Mutating a minibinder against an EthD domain-containing protein

A phenylalanine on one of the target's helices offered its aromatic ring to the binder, with a tryptophan and a leucine nearby and charged residues around them. The target was an EthD domain-containing protein from the fungal family Ceratocystidaceae, possibly a single domain of it, and the binder was an 80-residue helical miniprotein. Every structure and ranking here reflects how a predictive model saw the interface, and none came from an experiment.

Target sequence: MSGTGTFSVSFTYVNDPKASFDLDYYLKTHMPLVESKWKEFGLLGYKVVQYDTSDPDNQPPLRVVCISTWKDEASWKNAFAQSCTAAILDDVPNFSSIPVKPYTGIFY

Starting binder sequence: SIERLAKAVVYMFDDEETAEVGKPFVLSQIKNMSAEEAAEFVREFLRAGEDKKDSPYFQSVIRSLKEQLLEKQEEEEKNQ

Backbone model:
Amino acid sequence: MSGTGTFSVSFTYVNDPKASFDLDYYLKTHMPLVESKWKEFGLLGYKVVQYDTSDPDNQPPLRVVCISTWKDEASWKNAFAQSCTAAILDDVPNFSSIPVKPYTGIFY
Amino acid sequence: SIERLAKAVVYMFDDEETAEVGKPFVLSQIKNMSAEEAAEFVREFLRAGEDKKDSPYFQSVIRSLKEQLLEKQEEEEKNQ
């Protein structure tokens, strides 16, 4: 699926020690919702990374990232602008006290 | 809810890259709202972004949202 040049969007959640993140809800409820809304607009797949926060002396800046793959950048921009995206964003407080921030990239 | 949506998206206006996709989204949402709903969104968005008042990206989207709200209010007033 992903190769050199494949468009990617990383949905990031910062590692705030006062914040909560319910990974089980994210995987079982939120991501299926995301797929149901965005698959028709070019979402090809995703993988979720949970970073190791167990070492107080080596804290990563991010707690969780969803690394998604898309048909192209135009498809991603179009999907985010769709009215259905409101449902995705409205679901975030159900699993995270951390706001989500999407960042684009290219796979190499 | 309008409050949850405003709070969920306000953080996209901390930097240029995320604001580039966030601005079209919020303007698209407010277009589909009534004037009352749009006023609530703008109010909640301003409240959620109080700590972002110095961000040029936040100020840019606020300016656009307020313009769109005013147009929506005038249109509803003319149609009554």

The binder's first two helices lay across the target's Trp76, Phe80 and Leu89 and reached the strand holding Lys101 to Thr104. Below, residues numbered 76 or above belong to the target, and lower numbers to the binder. Each step mutated the parent sequence, the best design up to then, and was compared with it.

The first step, p.Glu17Val, ranked lower. In the binder's second helix, Glu17 had rested against target Tyr103 and hydrogen-bonded to Thr104, including its backbone. Valine has no polar side-chain atoms and only grazed Pro102. New contacts from Tyr11 to target Val100 apparently did not make up the loss.

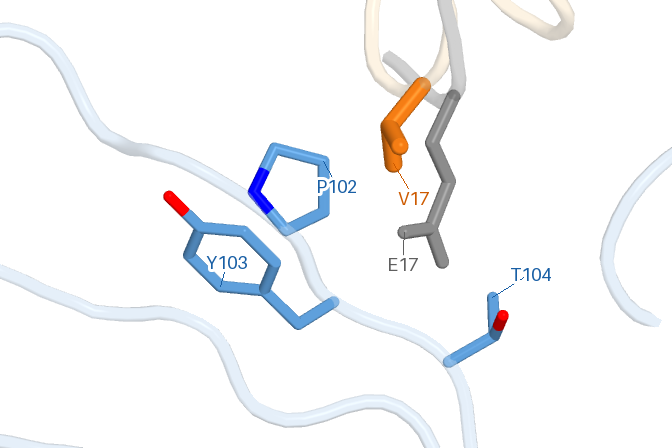
The p.Glu17Val site with target Pro102, Tyr103 and Thr104, showing the old side chain in gray, the new one in orange and target residues in blue. Throughout, dashed lines are the polar contacts of just the one model drawn; only those that persist from model to model count as bonds in the text.

Two turns along that helix, p.Phe25Met also ranked lower. The binder's ring had spanned target Phe80, Thr85, Ala86 and Leu89, whereas methionine reached only Phe80 and Leu89, and Glu17 lost its bonds to Thr104. A broad, rigid ring probably covered this patch better than a flexible chain.

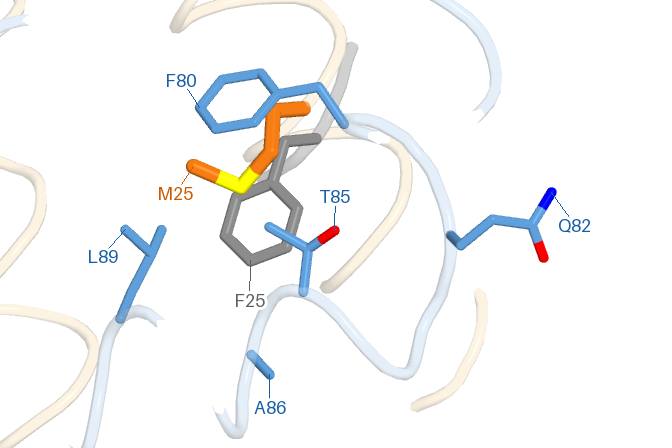
Binder p.Phe25Met among target Phe80, Gln82, Thr85, Ala86 and Leu89.

With p.Glu17Asp, the design fell below the parent sequence. Aspartate kept the negative charge but, one carbon shorter, made no lasting contact with the target. Together with the valine result, this suggested that bonding to Thr104 took both a polar tip and enough reach.

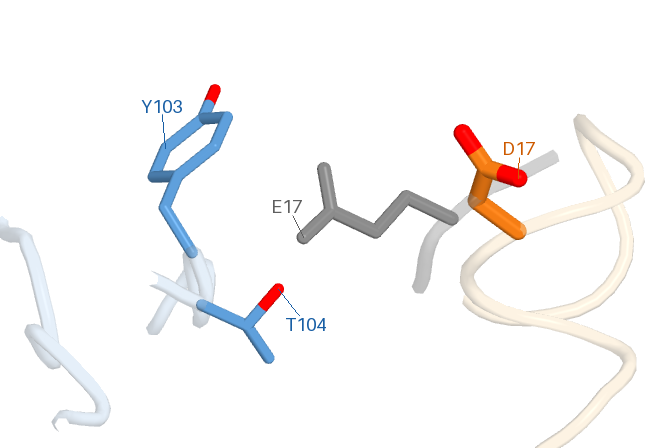
Binder p.Glu17Asp beside target Tyr103 and Thr104.

Next came p.Val21Ile, which ranked lower. Both side chains lay against target Trp76 and Phe80 from the second helix, but with isoleucine Glu17 lost its bonds to Thr104 and Leu5 left Leu89. The extra carbon may have nudged the binder out of position.

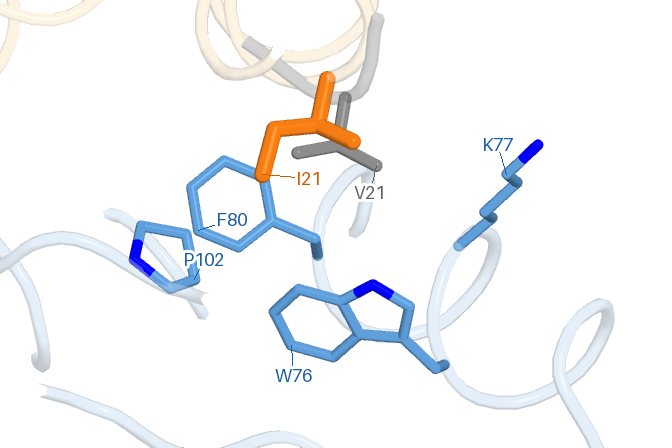
Binder p.Val21Ile with target Trp76, Lys77, Phe80 and Pro102.

The mutation p.Glu20Arg ranked far lower. Glu20, in the second helix, had formed a salt bridge with target Lys77, and with arginine there the model could not place the binder with confidence. Swapping an attractive charge pair for two positive charges was the likely cause.

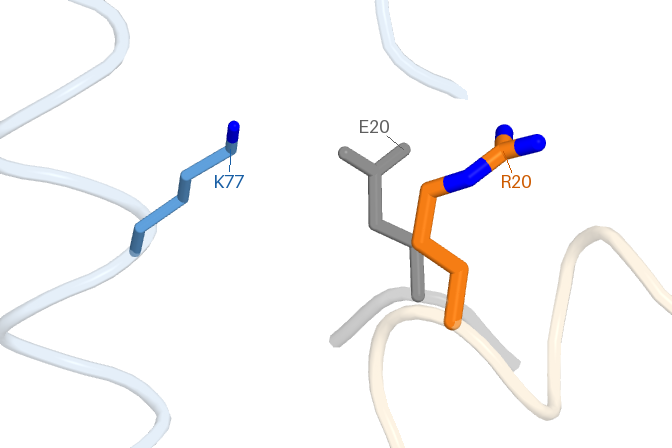
Binder p.Glu20Arg and target Lys77.

In the first helix, p.Ala8Val ranked higher and became the parent sequence. Alanine had touched only target Leu89, while valine kept that contact and added Val92 and Pro93. Its two methyl groups seemed to fill a hydrophobic space that alanine had left partly empty.

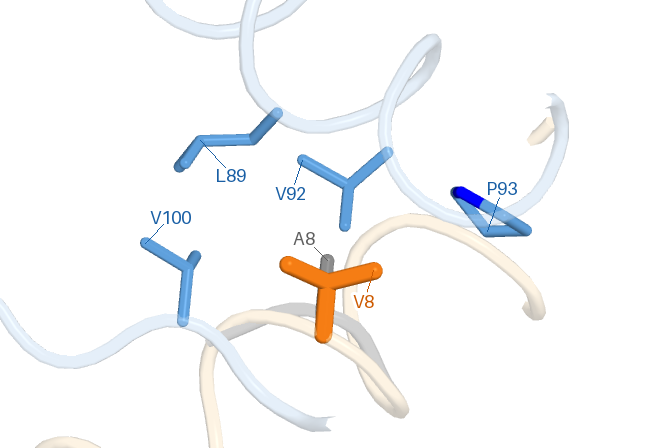
Binder p.Ala8Val among target Leu89, Val92, Pro93 and Val100.

A lower rank followed p.Pro24Ala. Neither residue kept in contact with the target, so the contacts gave no explanation. Proline tends to bend a helix, and it may have shaped the binder's second one.

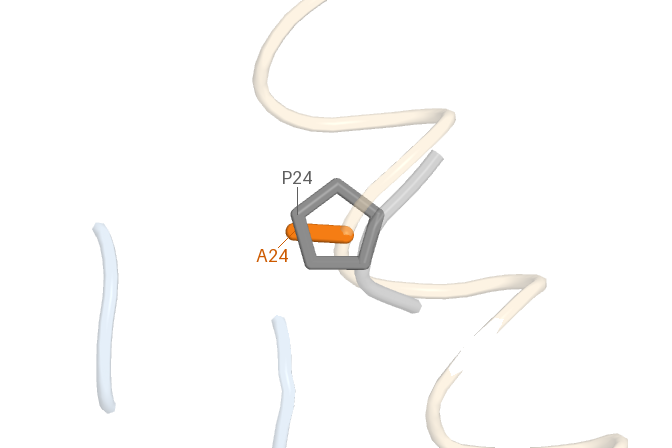
Binder p.Pro24Ala, with no target residue near enough to draw.

The step p.Arg4His dropped the design far down the ranking. From the first helix, Arg4 had formed a salt bridge with target Asp90, hydrogen-bonded to its backbone and to Asn94, and leaned on Pro93. With histidine, no reliable binding position emerged. Shorter and mostly neutral, it presumably could not replace that network.

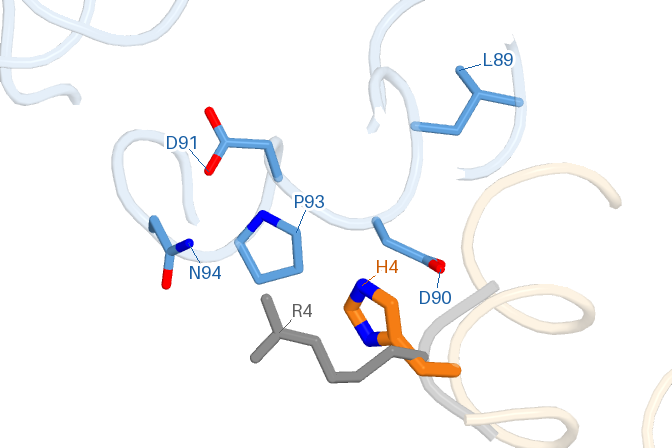
Binder p.Arg4His with target Leu89, Asp90, Asp91, Pro93 and Asn94.

At the binder's N-terminus, p.Ser1Asn ranked about level, and the parent sequence stayed. Both residues hydrogen-bonded to target Asp90 through their own backbone, which probably made the side chain unimportant. Arg4 also settled against Asp90, without evident benefit.

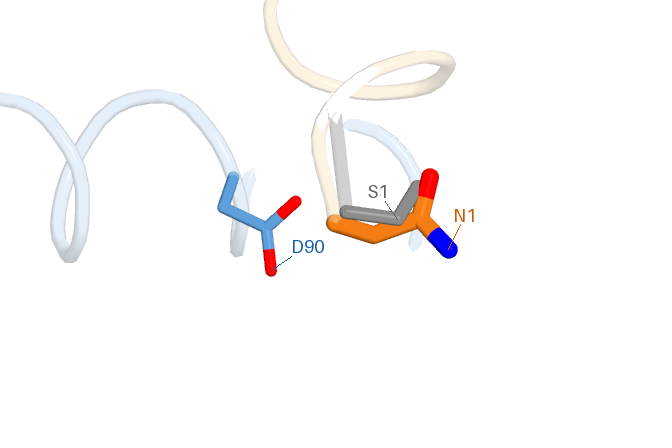
Binder p.Ser1Asn next to target Asp90.

Then p.Asp14Ser ranked far lower. Asp14, at the end of the first helix, had paired with target Lys101, and the uncharged serine held no contact. Further away, Ser1 lost its bond to Asp90 and Leu5 left Leu89. Despite some new hydrogen bonds elsewhere, the salt bridge appeared to be an important anchor.

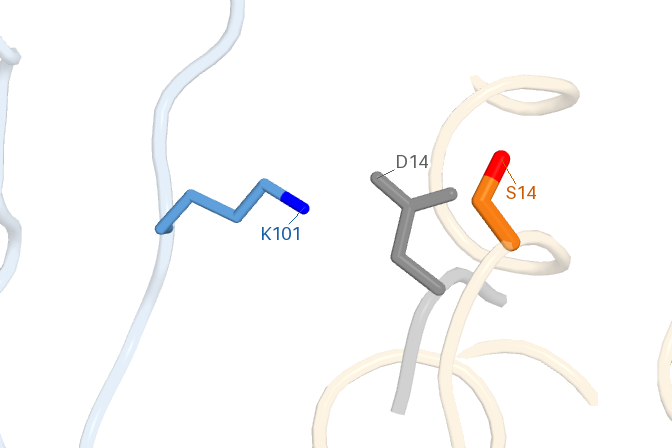
Binder p.Asp14Ser and target Lys101.

The design carrying p.Glu20Asp ranked lower. Aspartate preserved the charge but lost the salt bridge to target Lys77, probably because it fell short. Failing to reach the lysine thus seemed to cost less than facing it with a like charge, as arginine had.

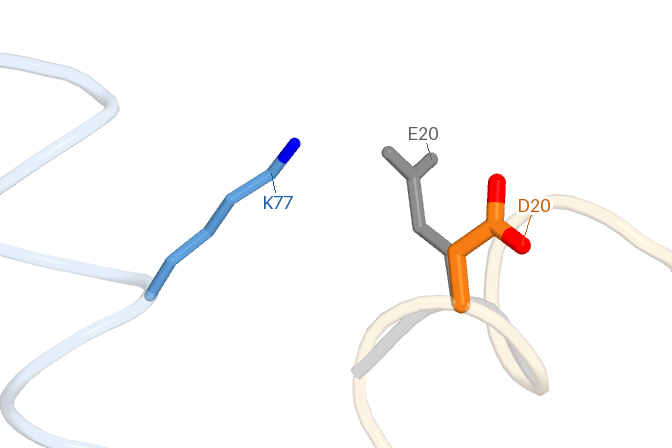
Binder p.Glu20Asp and target Lys77.

Another step, p.Val21Leu, came out lower than the parent sequence. Leucine still met target Trp76 and Phe80, but Val8 lost Val92, Met12 lost Pro102 and Ser1 lost Asp90, while Tyr11 picked up Val100. As with isoleucine, added bulk seemed to shift the rest of the interface.

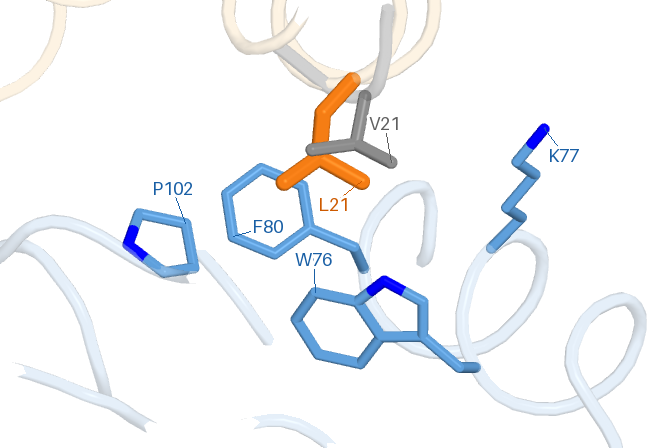
Binder p.Val21Leu with target Trp76, Lys77, Phe80 and Pro102.

Back in the first helix, p.Leu5Ile ranked far higher and joined Val8 in the parent sequence. Leucine had lain on target Ala86 and Leu89; isoleucine lay on Ala86 and Asp90, and nearby Val9 gained contacts with Phe80 and Leu89. Branching closer to the backbone may have let the helix seat better on the hydrophobic patch. The gain came even though Asp15 lost its links to Lys101 and Tyr103, and Glu17 left Tyr103.

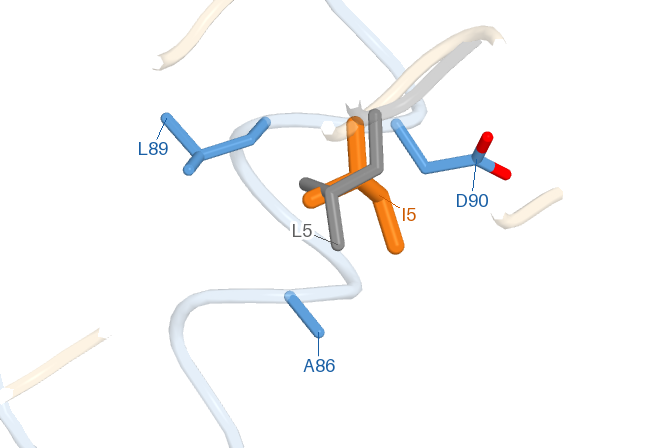
Binder p.Leu5Ile with target Ala86, Leu89 and Asp90.

Against this new parent sequence, p.Tyr11Asp ranked lower. The tyrosine, in the first helix, had covered target Pro99 and Lys101. Aspartate still touched Pro99 and made a backbone hydrogen bond to Lys101, but no salt bridge. Glu17 and Thr18 gained contacts on the target strand while Val9 lost Phe80 and Leu89, suggesting a poor trade of hydrophobic packing for strand contacts.

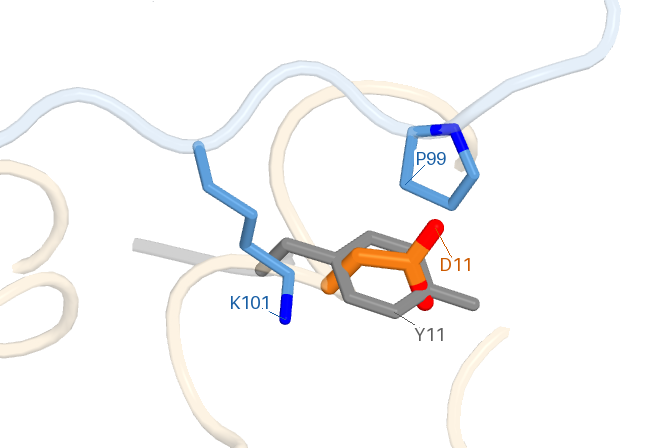
Binder p.Tyr11Asp beside target Pro99 and Lys101.

Repeated in this background, p.Val21Leu ranked far lower. Leucine touched target Trp76, Lys77 and Phe80 just as valine did, yet Val9 lost Phe80 and the salt bridge from Asp14 to Lys101 broke. Again a larger residue kept its own neighbors and appeared to disturb other contacts.

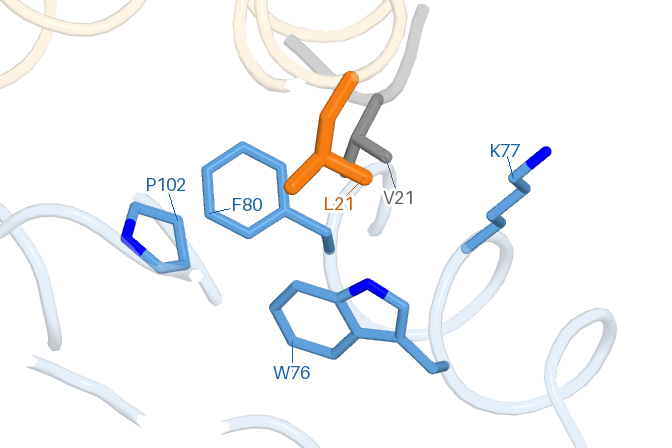
Binder p.Val21Leu in the Ile5 background, with target Trp76, Lys77, Phe80 and Pro102.

The ranking was essentially unchanged by p.Glu74Ala, which was not kept. This position in the binder's fourth helix had no lasting target contact with either residue, so its charge probably mattered little to the interface.

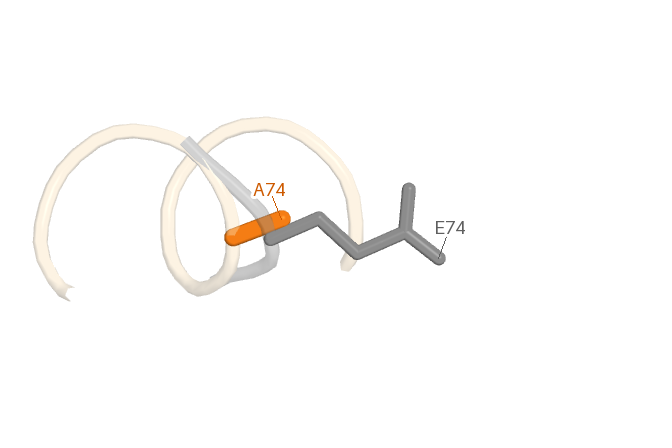
Binder p.Glu74Ala, with no target residue close enough to show.

For p.Gly22Gln, the rank was far lower. The glycine, in the second helix, had just brushed target Phe80, and glutamine made no stable contact. Val21 lost Trp76 and Glu17 lost Thr104, while Met12 reached Leu89 and Phe13 reached Phe80 and Pro102. This rearrangement suggested there was no room for glutamine in the earlier fit.

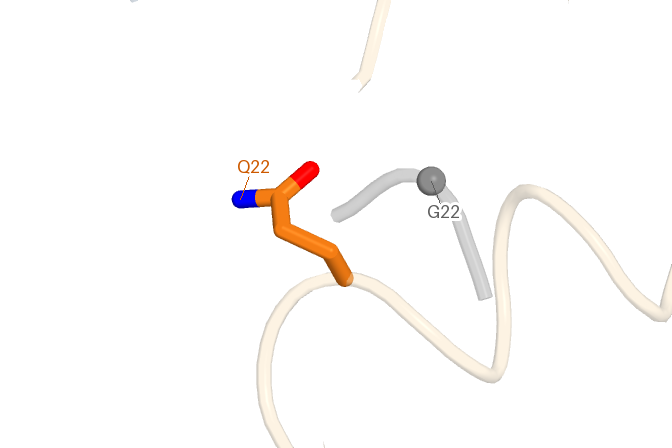
Binder p.Gly22Gln, with the old binder laid onto the new pose and no target residue near enough to draw.

A second try of p.Pro24Ala ranked lower, as before. Proline and alanine each only skimmed target Ala81, so the contacts again left the result unexplained, and an effect on helix shape remained a guess.

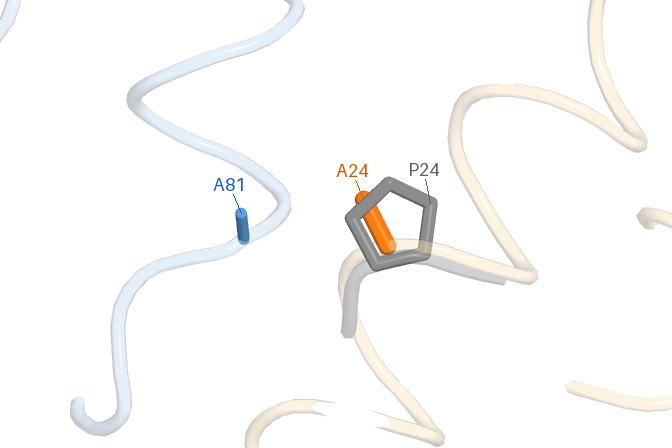
Binder p.Pro24Ala near target Ala81.

The step p.Gln29Met ranked roughly even with the parent sequence and was not carried forward. Gln29, in the second helix, had lightly touched target Ser83 and Ala86, and methionine made no lasting contact. Val9 also lost Phe80, so that contact alone did not seem to decide the rank.

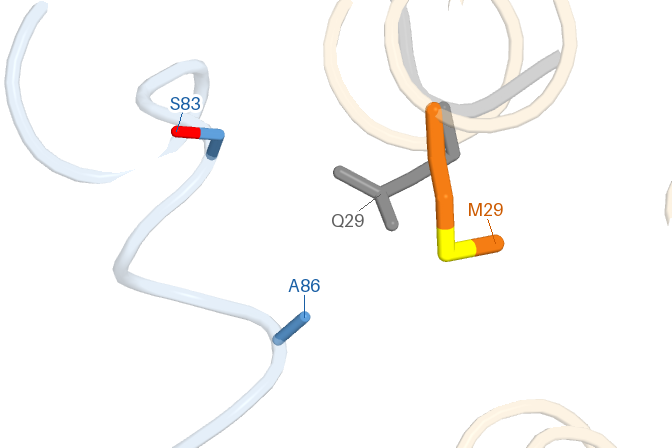
Binder p.Gln29Met near target Ser83 and Ala86.

The best design overall was p.Leu5Ile/p.Ala8Val, which ranked far higher than the starting binder and had a confidently predicted interface.

Final binder sequence: SIERIAKVVVYMFDDEETAEVGKPFVLSQIKNMSAEEAAEFVREFLRAGEDKKDSPYFQSVIRSLKEQLLEKQEEEEKNQ

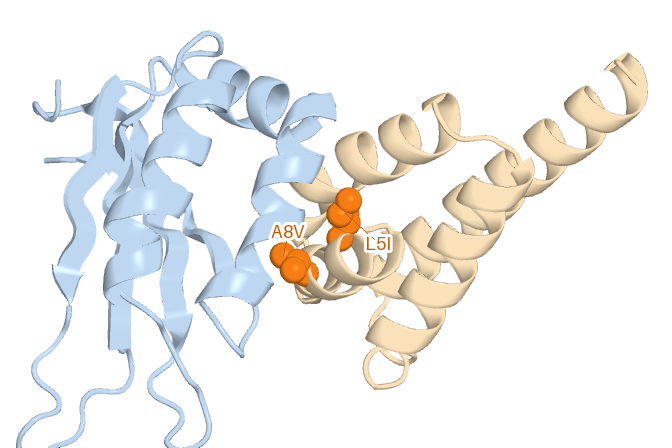
The final complex, with the target in pale blue, the binder in pale orange and the side chains that differ from the start as orange spheres.

The predictions favored a closely fitted hydrophobic center. On the binder's first helix, that meant branched residues, with Ile5 against target Ala86 and Asp90 and Val8 against Leu89, Val92 and Pro93. Val9 and Met12 also met Phe80, though neither was mutated. On the second helix, it meant a compact Val21 against Trp76 and Phe80, and an aromatic Phe25 across Phe80, Thr85, Ala86 and Leu89.

Around that center, the model preferred polar side chains with the right charge and reach: Arg4 for target Asp90 and Asn94, Asp14 for Lys101, Glu17 for Thr104, and Glu20 near Lys77, although that last salt bridge was not among the final contacts. Tyr11 suited Pro99 and Lys101 better than aspartate did, and binder positions 1, 29 and 74 tolerated the mutations tried. The predictions argued against shortening either glutamate, placing a positive charge opposite Lys77, giving up the charge at binder position 4 or 14, enlarging Val21 or Gly22, and trading Pro24 for alanine.